# An antibody Fv at the helix and strand of an HMA domain

The starting design was an antibody Fv directed at an HMA domain-containing protein from Pseudomonadota.

Target: MPRSHPMQTFNVQGMSCGHCVKAITQAVQARDPAADVQIDLGAKTVRVQSSLPADALSEVIREEGYEVIPA

Starting design: VH: EVQLVESGGGLVQPGGSLRLSCVASGLTDDALAESWVRQAPGKGLEWVSAISVFNGGTYYSDSVKGRFTISRDSSMNTLYLQMDSLRVEDTAVYFCARRPWIYTGDTIRIGRHLEYWGQGTLVTVSS VL: QSVVTQPPSVSAAPGQKVTISCSGGSFGDDRDYVSWYQQLPGTAPKLLIYDNSNRPSGIPDRFSGSKSGTSATLDITGLQTGDEADYYCGTKDPRTVAFVFGGGTKLTVL

Backbone model:
């Protein structure tokens, strides 16, 4: 019985354009199609509500070529 | 501007089949998921099916699962709904719809709502 | 089975205000978002409000939305005869890709 998943926040370096935003969202949603992904270019954050655990999400973001900074 | 045009509706007997098409134009490379929504005569809106444009995953309401198949041809920007084993209760106007990308300041996300709608195609299932 | 409830009809005279309610168990979280759709007779639904209270470009400010607890409302002020339509609230299921609509409200402008 699912409940709302916690919002997870990642500090991500190298996000500079709308192309990178869509690639991150696409990669997360390829793993979890129901995921909610919000990217803030100014704050350099990726916020994700997903059934995936934090290390899986970090790895997805890194696989797209970005550095995920520990909080 | 995103524009969606449905076609393929018509009159069919119970147990028959139809294939609906939805052709998209405009900024279609921004679409994240594509959905079919139907409306029976005098009734409300009912979500029917969706396909993820990123992984090809398909999703169905319980009312159509096992009878309808959603698919997409990205080279033609076309969404399909193959409807098999049609029943009288499948009589409805069928719309295709899309969620938008939302850009608010530096924030970018997928909308939680259906912003783009086609005008619908009528499917009538009757003896 | 998500149930989203709307009154079946509302009515008011031109120039007046109406409020259309939308309620259900799925609205109990800060991350539960409601959108509103206008459907004129014989036409496709048109987005009026998204994320509880945001108006897309081209929607006049006499349409406004809000959400509190398990309830959302659409307010229409300065009613015009052209506002006579069916109105639906909707929300994305937080557990799936499915979308859930309210049963719809018929607005009559007398």
């Amino acid at each position: 019985m699912p409940r709302s998943h916690p919002m997870q926040t990642f500090n991500v370096q190298g996000m500079s354009c709308g192309h990178c935003v869509k690639a991150i969202t696409q990669a997360v949603q390829a793993r979890d199609p129901a995921a909610d992904v919000q990217i803030d270019l100014g704050a350099k954050t990726v916020r994700v509500q997903s059934s995936l655990p934090a290390d899986a999400l970090s790895e997805v973001i890194r696989e797209e070529g970005y550095e995920v900074i520990p909080a | 501007e995103v524009q969606l045009v449905e076609s393929g509706g018509g009159l069919v007997q119970p147990g028959g089949s139809l294939r609906l098409s939805c052709v998209a134009s405009g900024l279609t490379d921004d679409a994240l998921a594509e959905s079919w929504v139907r409306q029976a005569p005098g009734k409300g809106l009912e979500w029917v099916s969706a396909i993820s444009v990123f992984n090809g995953g398909t999703y169905y309401s319980d009312s159509v699962k096992g009878r309808f198949t959603i698919s997409r041809d990205s080279s033609m920007n076309t969404l399909y709904l193959q409807m098999d084993s049609l029943r009288v209760e499948d009589t409805a106007v069928y719309f295709c719809a899309r969620r938008p990308w939302i850009y608010t300041g530096d924030t970018i996300r997928i909308g939680r709502h259906l912003e783009y709608w086609g005008q619908g195609t009528l499917v009538t299932v009757s003896s | 089975q998500s149930v989203v409830t709307q009154p079946p009809s509302v009515s008011a005279a031109p120039g007046q205000k109406v409020t259309i309610s939308c309620s259900g168990g799925s609205f109990g979280d800060d991350r539960d978002y409601v959108s509103w759709y206008q459907q004129l007779p014989g036409t496709a639904p048109k987005l009026l409000i998204y994320d509880n209270s945001n108006r897309p470009s081209g929607i006049p400010d006499r349409f406004s939305g809000s959400k509190s607890g398990t309830s959302a409302t659409l307010d229409i002020t300065g009613l015009q005869t052209g506002d006579e339509a069916d109105y639906y609230c909707g929300t994305k299921d937080p557990r799936t890709v499915a979308f859930v609509f309210g049963g719809g409200t018929k607005l009559t402008v007398l």

Heavy- and light-chain residues are prefixed H: and L: and numbered sequentially along each chain; unprefixed residues are the target's. CDR-H3 ran along the target's strand, pairing backbones with Ile39 and Leu41, and joined CDR-H2 against the helix bearing Lys22 and Gln26. The light chain reached Pro33 and the N-terminal tail. All structures were predicted, and every binding outcome was computed from them rather than measured. Each step modified the best design so far, called the parent sequence.

## The heavy-chain loops and neighbouring CDR-L3

The swap H:Y59L seemed, in the prediction, to hurt binding. H:Tyr59 had only grazed Pro33, yet the variant could not be placed reliably on the target, a result so light a contact hardly explained.

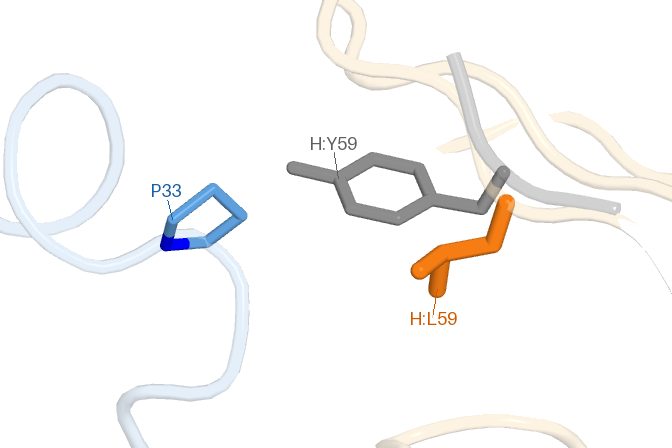
H:Y59L near Pro33, laid onto the parent's pose, with the old side chain gray, the new one orange and target residues blue. In every panel, a dashed line is a polar contact in that particular model; a bond that most other predictions lack is treated as absent in the text.

Modelled with the target, the H:I108L variant appeared a weaker binder. H:Ile108 had paired backbones with Ile39 and rested against Leu41; leucine gave no dependable pose. Isoleucine's β-branching may have favored the extended shape that pairing requires.

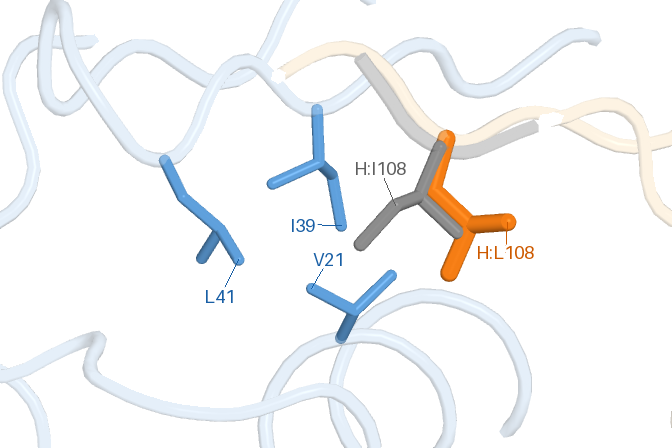
H:I108L beside Val21, Ile39 and Leu41.

After H:F54L and L:K92R, the binder was predicted to lose affinity relative to the parent sequence. H:Phe54 had lain against Gln26, and L:Lys92 had brushed Ala34. The variant's placement was uncertain, and neither swap could be blamed individually.

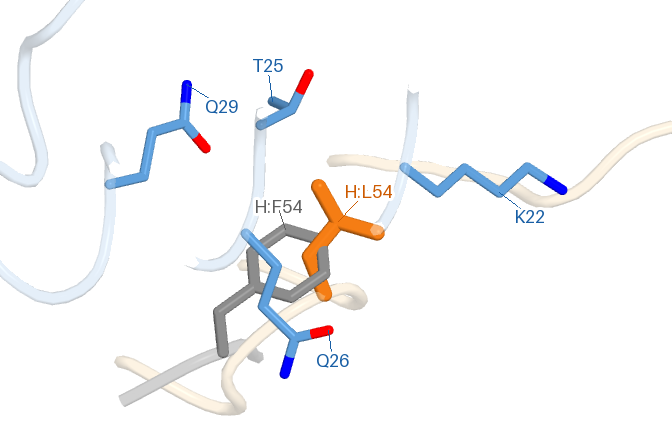
H:F54L beside Lys22, Thr25, Gln26 and Gln29.

The variant combining H:W101H and H:R109M also performed worse in the model and lacked a reliable pose. H:Trp101 had covered Lys22 and Thr25, while H:Arg109 had leaned on Gln38. A smaller ring may have covered the helix poorly, though either swap could have been responsible.

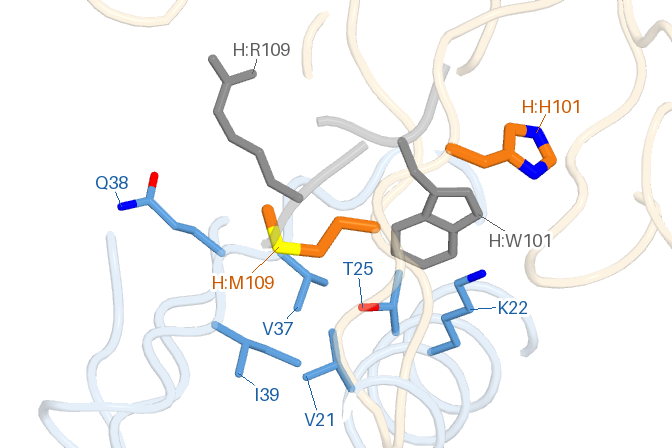
H:W101H and H:R109M, laid onto the parent's pose, near Lys22, Thr25 and Gln38.

Together, H:R109Y and L:K92R seemed to help predicted binding greatly, and both were carried forward. Tyrosine kept the packing on Gln38, L:Arg92 hydrogen-bonded to the Ala34 backbone that lysine had only brushed, and H:Arg112 gained a hydrogen bond to Gln38. A flat ring may suit glutamine's planar amide, and arginine offers more hydrogen-bond donors than lysine, but the contributions were not separated.

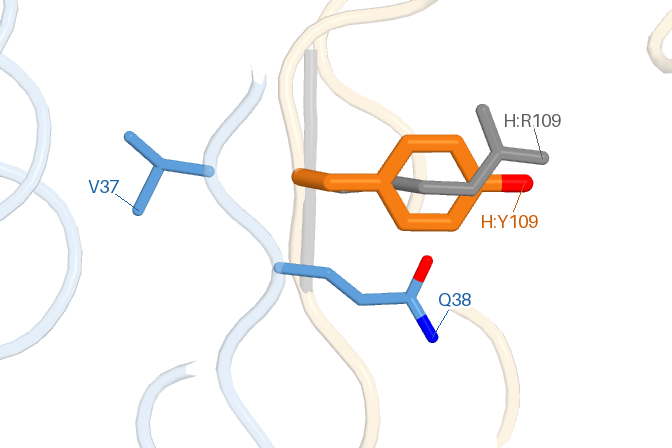
H:R109Y beside Val37 and Gln38.

## The light chain at the N-terminal tail

The L:D32Y and L:P94G variant was modelled as a much weaker binder, with no trustworthy placement. L:Asp32 had hydrogen-bonded to Ser4, and L:Pro94 had lain against Arg3 and Ser4. Replacing the carboxylate, loosening the loop with glycine, or both may have unsettled the tail.

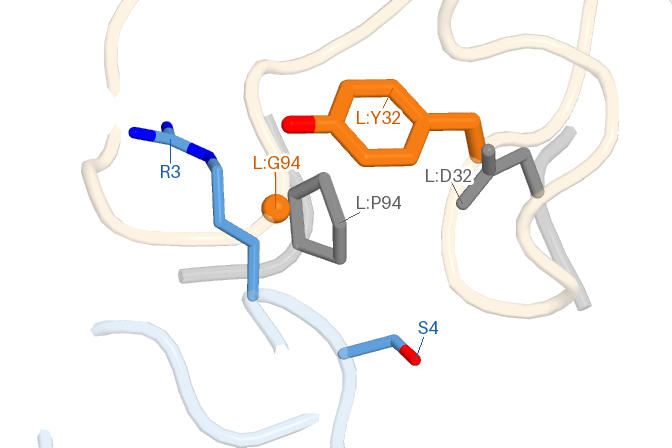
L:D32Y and L:P94G beside Arg3 and Ser4.

After L:D32K alone, predicted affinity fell far below that of the parent sequence, again without a reliable pose. Like tyrosine, lysine removed the short, acidic partner of Ser4, suggesting that this hydrogen bond mattered.

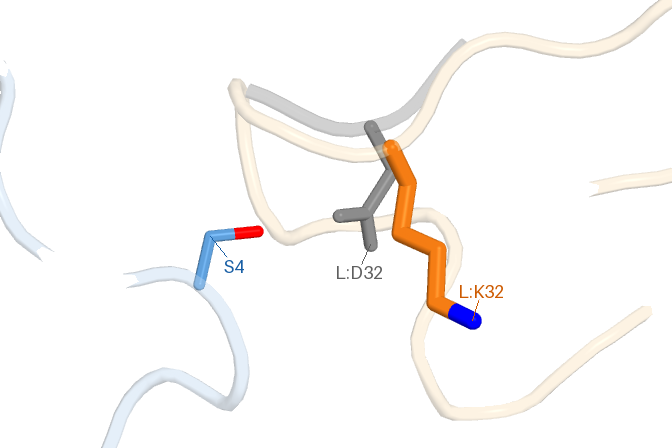
L:D32K near Ser4, laid onto the parent's pose.

## The strand and its surroundings

Against the target, H:I110T performed far better in the model and was kept. Isoleucine had packed on Thr25 of the helix, whereas threonine engaged the strand, hydrogen-bonding to Asp36 and to the Val37 backbone through both side chain and main chain. H:Arg99 gained a salt bridge to Asp36, and H:Arg112 packed on Asp36 and exchanged its bond to Gln38 for one to Gln49. Threonine kept the β-branch while adding a hydroxyl, and the resulting network apparently outweighed lost contacts with Ala30 and Leu41.

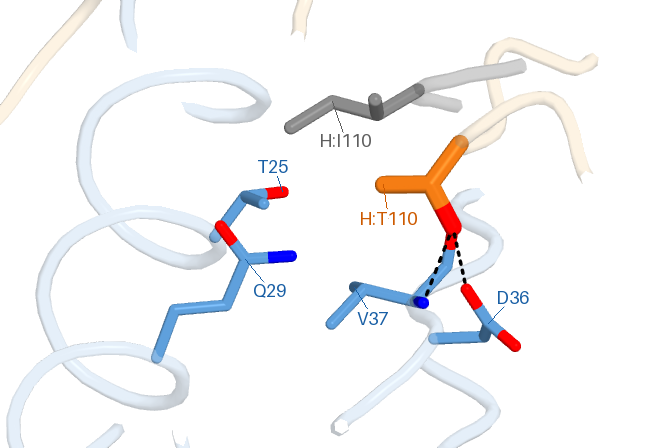
H:I110T among Thr25, Gln29, Asp36 and Val37.

The pair H:Y109I and L:D93S seemed to hurt predicted binding severely. Isoleucine still packed on Gln38, but serine lost aspartate's faint contact with Pro2. Contacts from H:Thr107 to Asp40, L:Ser26 to Arg3 and L:Arg31 to Ser4 also disappeared. Both strand and tail were affected, and neither swap was isolated.

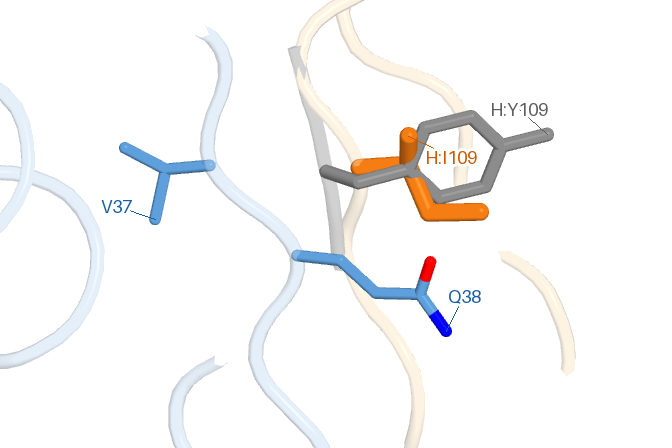
H:Y109I beside Val37 and Gln38.

## The helix face and adjoining contacts

Modelled in complex, H:D29W appeared a much weaker binder and had no dependable pose. H:Asp29 had formed a salt bridge with Lys22. A bulky, neutral indole could not replace that charge pairing and may have crowded the site.

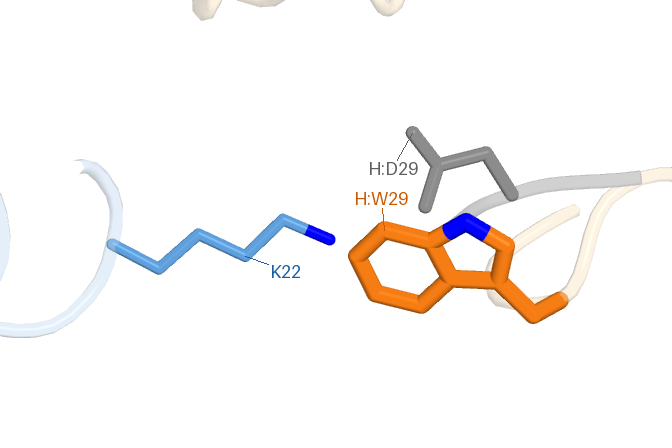
H:D29W near Lys22, laid onto the parent's pose.

After H:Y109F and L:T91H, the binder showed a large predicted loss in affinity. Phenylalanine preserved the packing on Gln38, but histidine lost threonine's contact with Met1. H:Arg112 lost its packing on Asp36 and its bond to Gln49, while L:Asp29 gained bonds to Ser4. Either the missing tyrosine hydroxyl or the bulkier histidine could have been at fault.

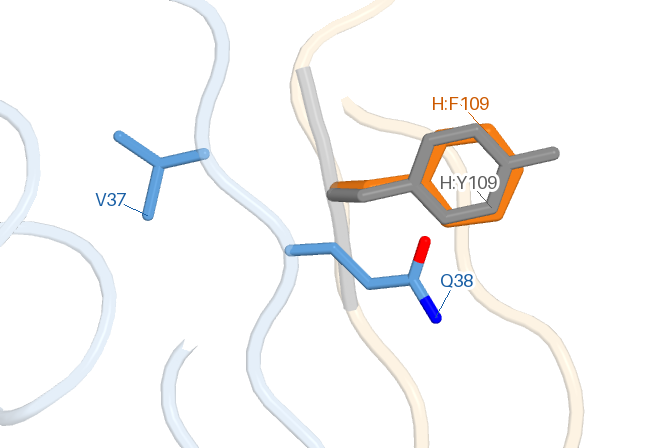
H:Y109F beside Val37 and Gln38.

The variant with H:F54L and L:T91A performed better than the parent sequence in the model, and both swaps were retained. Phenylalanine had touched Lys22 and Gln26; leucine packed on Thr25 and Gln26, its backbone hydrogen-bonding to the latter. Alanine only grazed Met1, perhaps leaving room for the new bonds from L:Gly24 and L:Ser26 to that residue's backbone. H:F54L had earlier featured in a weaker variant, so any benefit from it probably depended on context.

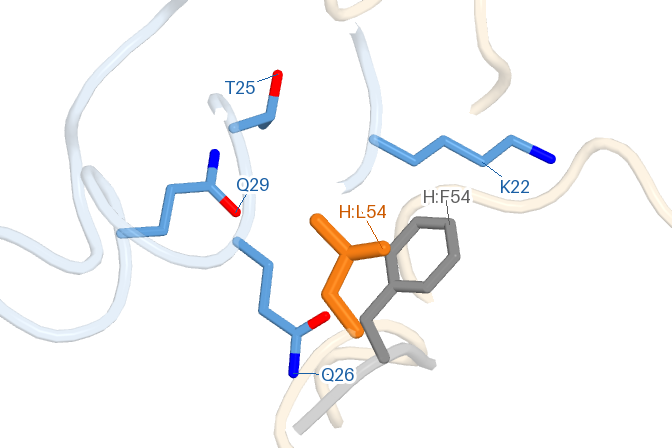
H:F54L beside Lys22, Thr25, Gln26 and Gln29.

## The edges of the interface

The swap H:D106F seemed not to matter for predicted binding and was not adopted. Both residues paired backbones with Leu41 and rested against Gly42, suggesting that this position worked chiefly through its main chain.

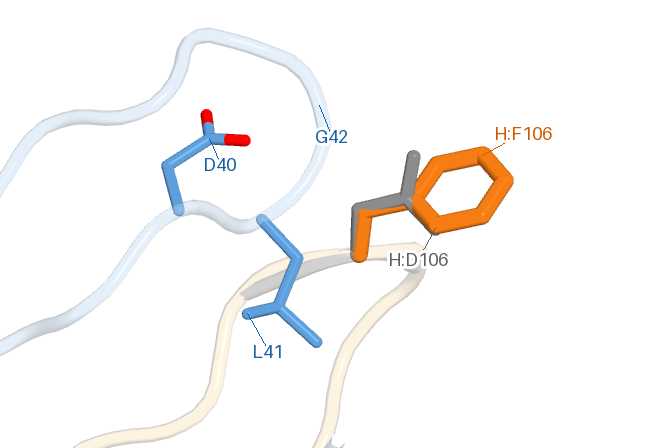
H:D106F beside Asp40, Leu41 and Gly42.

The H:N55G and L:S26M variant was modelled as a far weaker binder. Serine had hydrogen-bonded to the backbones of Met1 and Pro2 and packed on Arg3; methionine, lacking a hydroxyl, made no lasting contact. Glycine brushed Gln26 where asparagine had brushed Gln29 and Ala30, and neighbouring H:Leu54 lost its Thr25 packing and Gln26 bond. Either disturbance might explain the loss.

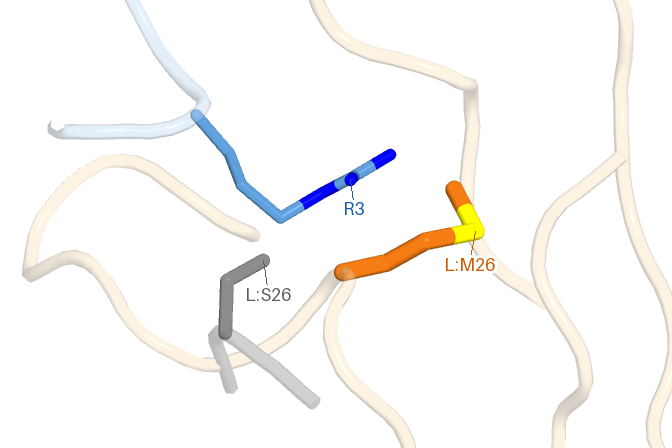
L:S26M near Arg3, with the parent binder laid onto the new pose.

## The pocket around Asp36

After H:R112E, predicted affinity dropped sharply. Arginine had packed against Asp36, formed a salt bridge with it and hydrogen-bonded to Gln49. Glutamate instead brought a like charge close to Asp36, presumably repelling it, and light-chain bonds to Met1 were lost as well.

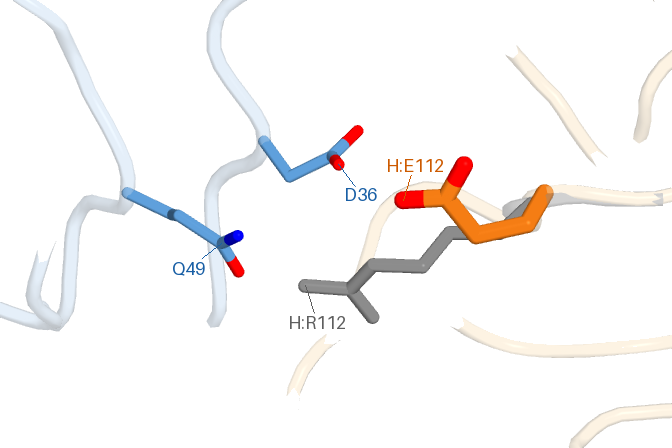
H:R112E beside Asp36 and Gln49.

The variant with H:R112L and L:Y33A also performed far worse in the model. Leucine only skimmed Asp36, alanine lost tyrosine's slight contact with Gln49, and H:Thr110 no longer bonded to Asp36. Although the second swap clouded the comparison, the result suggested that avoiding repulsion was insufficient without arginine's own bonds.

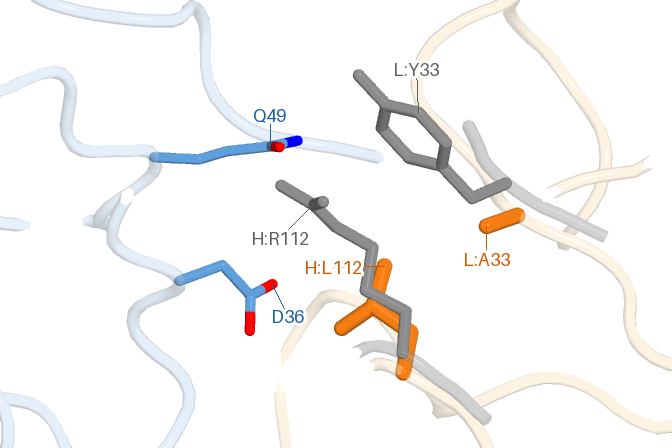
H:R112L and L:Y33A beside Asp36 and Gln49.

## The resulting interface

The best design carried H:F54L, H:R109Y, H:I110T, L:T91A and L:K92R. It had a confidently modelled interface and was predicted to bind far better than the starting design.

Final design: VH: EVQLVESGGGLVQPGGSLRLSCVASGLTDDALAESWVRQAPGKGLEWVSAISVLNGGTYYSDSVKGRFTISRDSSMNTLYLQMDSLRVEDTAVYFCARRPWIYTGDTIYTGRHLEYWGQGTLVTVSS VL: QSVVTQPPSVSAAPGQKVTISCSGGSFGDDRDYVSWYQQLPGTAPKLLIYDNSNRPSGIPDRFSGSKSGTSATLDITGLQTGDEADYYCGARDPRTVAFVFGGGTKLTVL

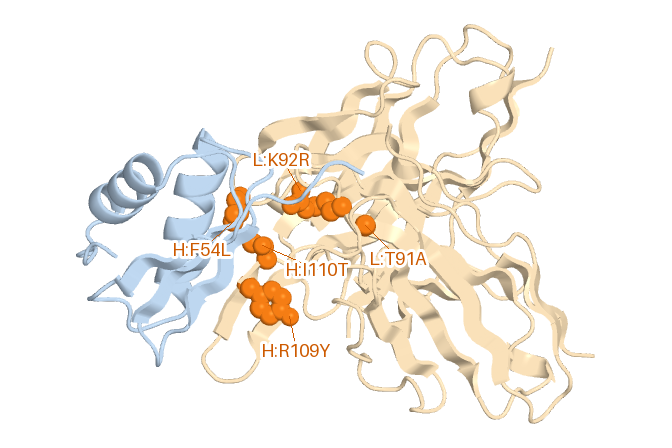
The final complex, with the target pale blue, the binder pale orange and side chains differing from the start as orange spheres.

Along the strand, the predictions favored backbone pairing with Val37, Ile39 and Leu41, with threonine's hydroxyl at H:110 and isoleucine at H:108, whereas H:106 tolerated an acid or an aromatic ring. Tyrosine at H:109 covered Gln38, though it was never tested in isolation. Asp36 was best served by positive partners: H:Arg112, alongside H:Arg99 and L:Arg92.

On the helix, the favored design offered nonpolar packing from H:Trp101 and H:Leu54 and retained acidic H:Asp29, while H:Tyr59 met Pro33. At the tail, it used the small polar L:Ser26 and L:Asp32, rigid L:Pro94 and a compact residue at L:91. The predictions argued against negative charge facing Asp36, leucine at H:59 or H:108, tryptophan at H:29, and replacing the tail's short hydrogen-bonding partners with long or bulky side chains.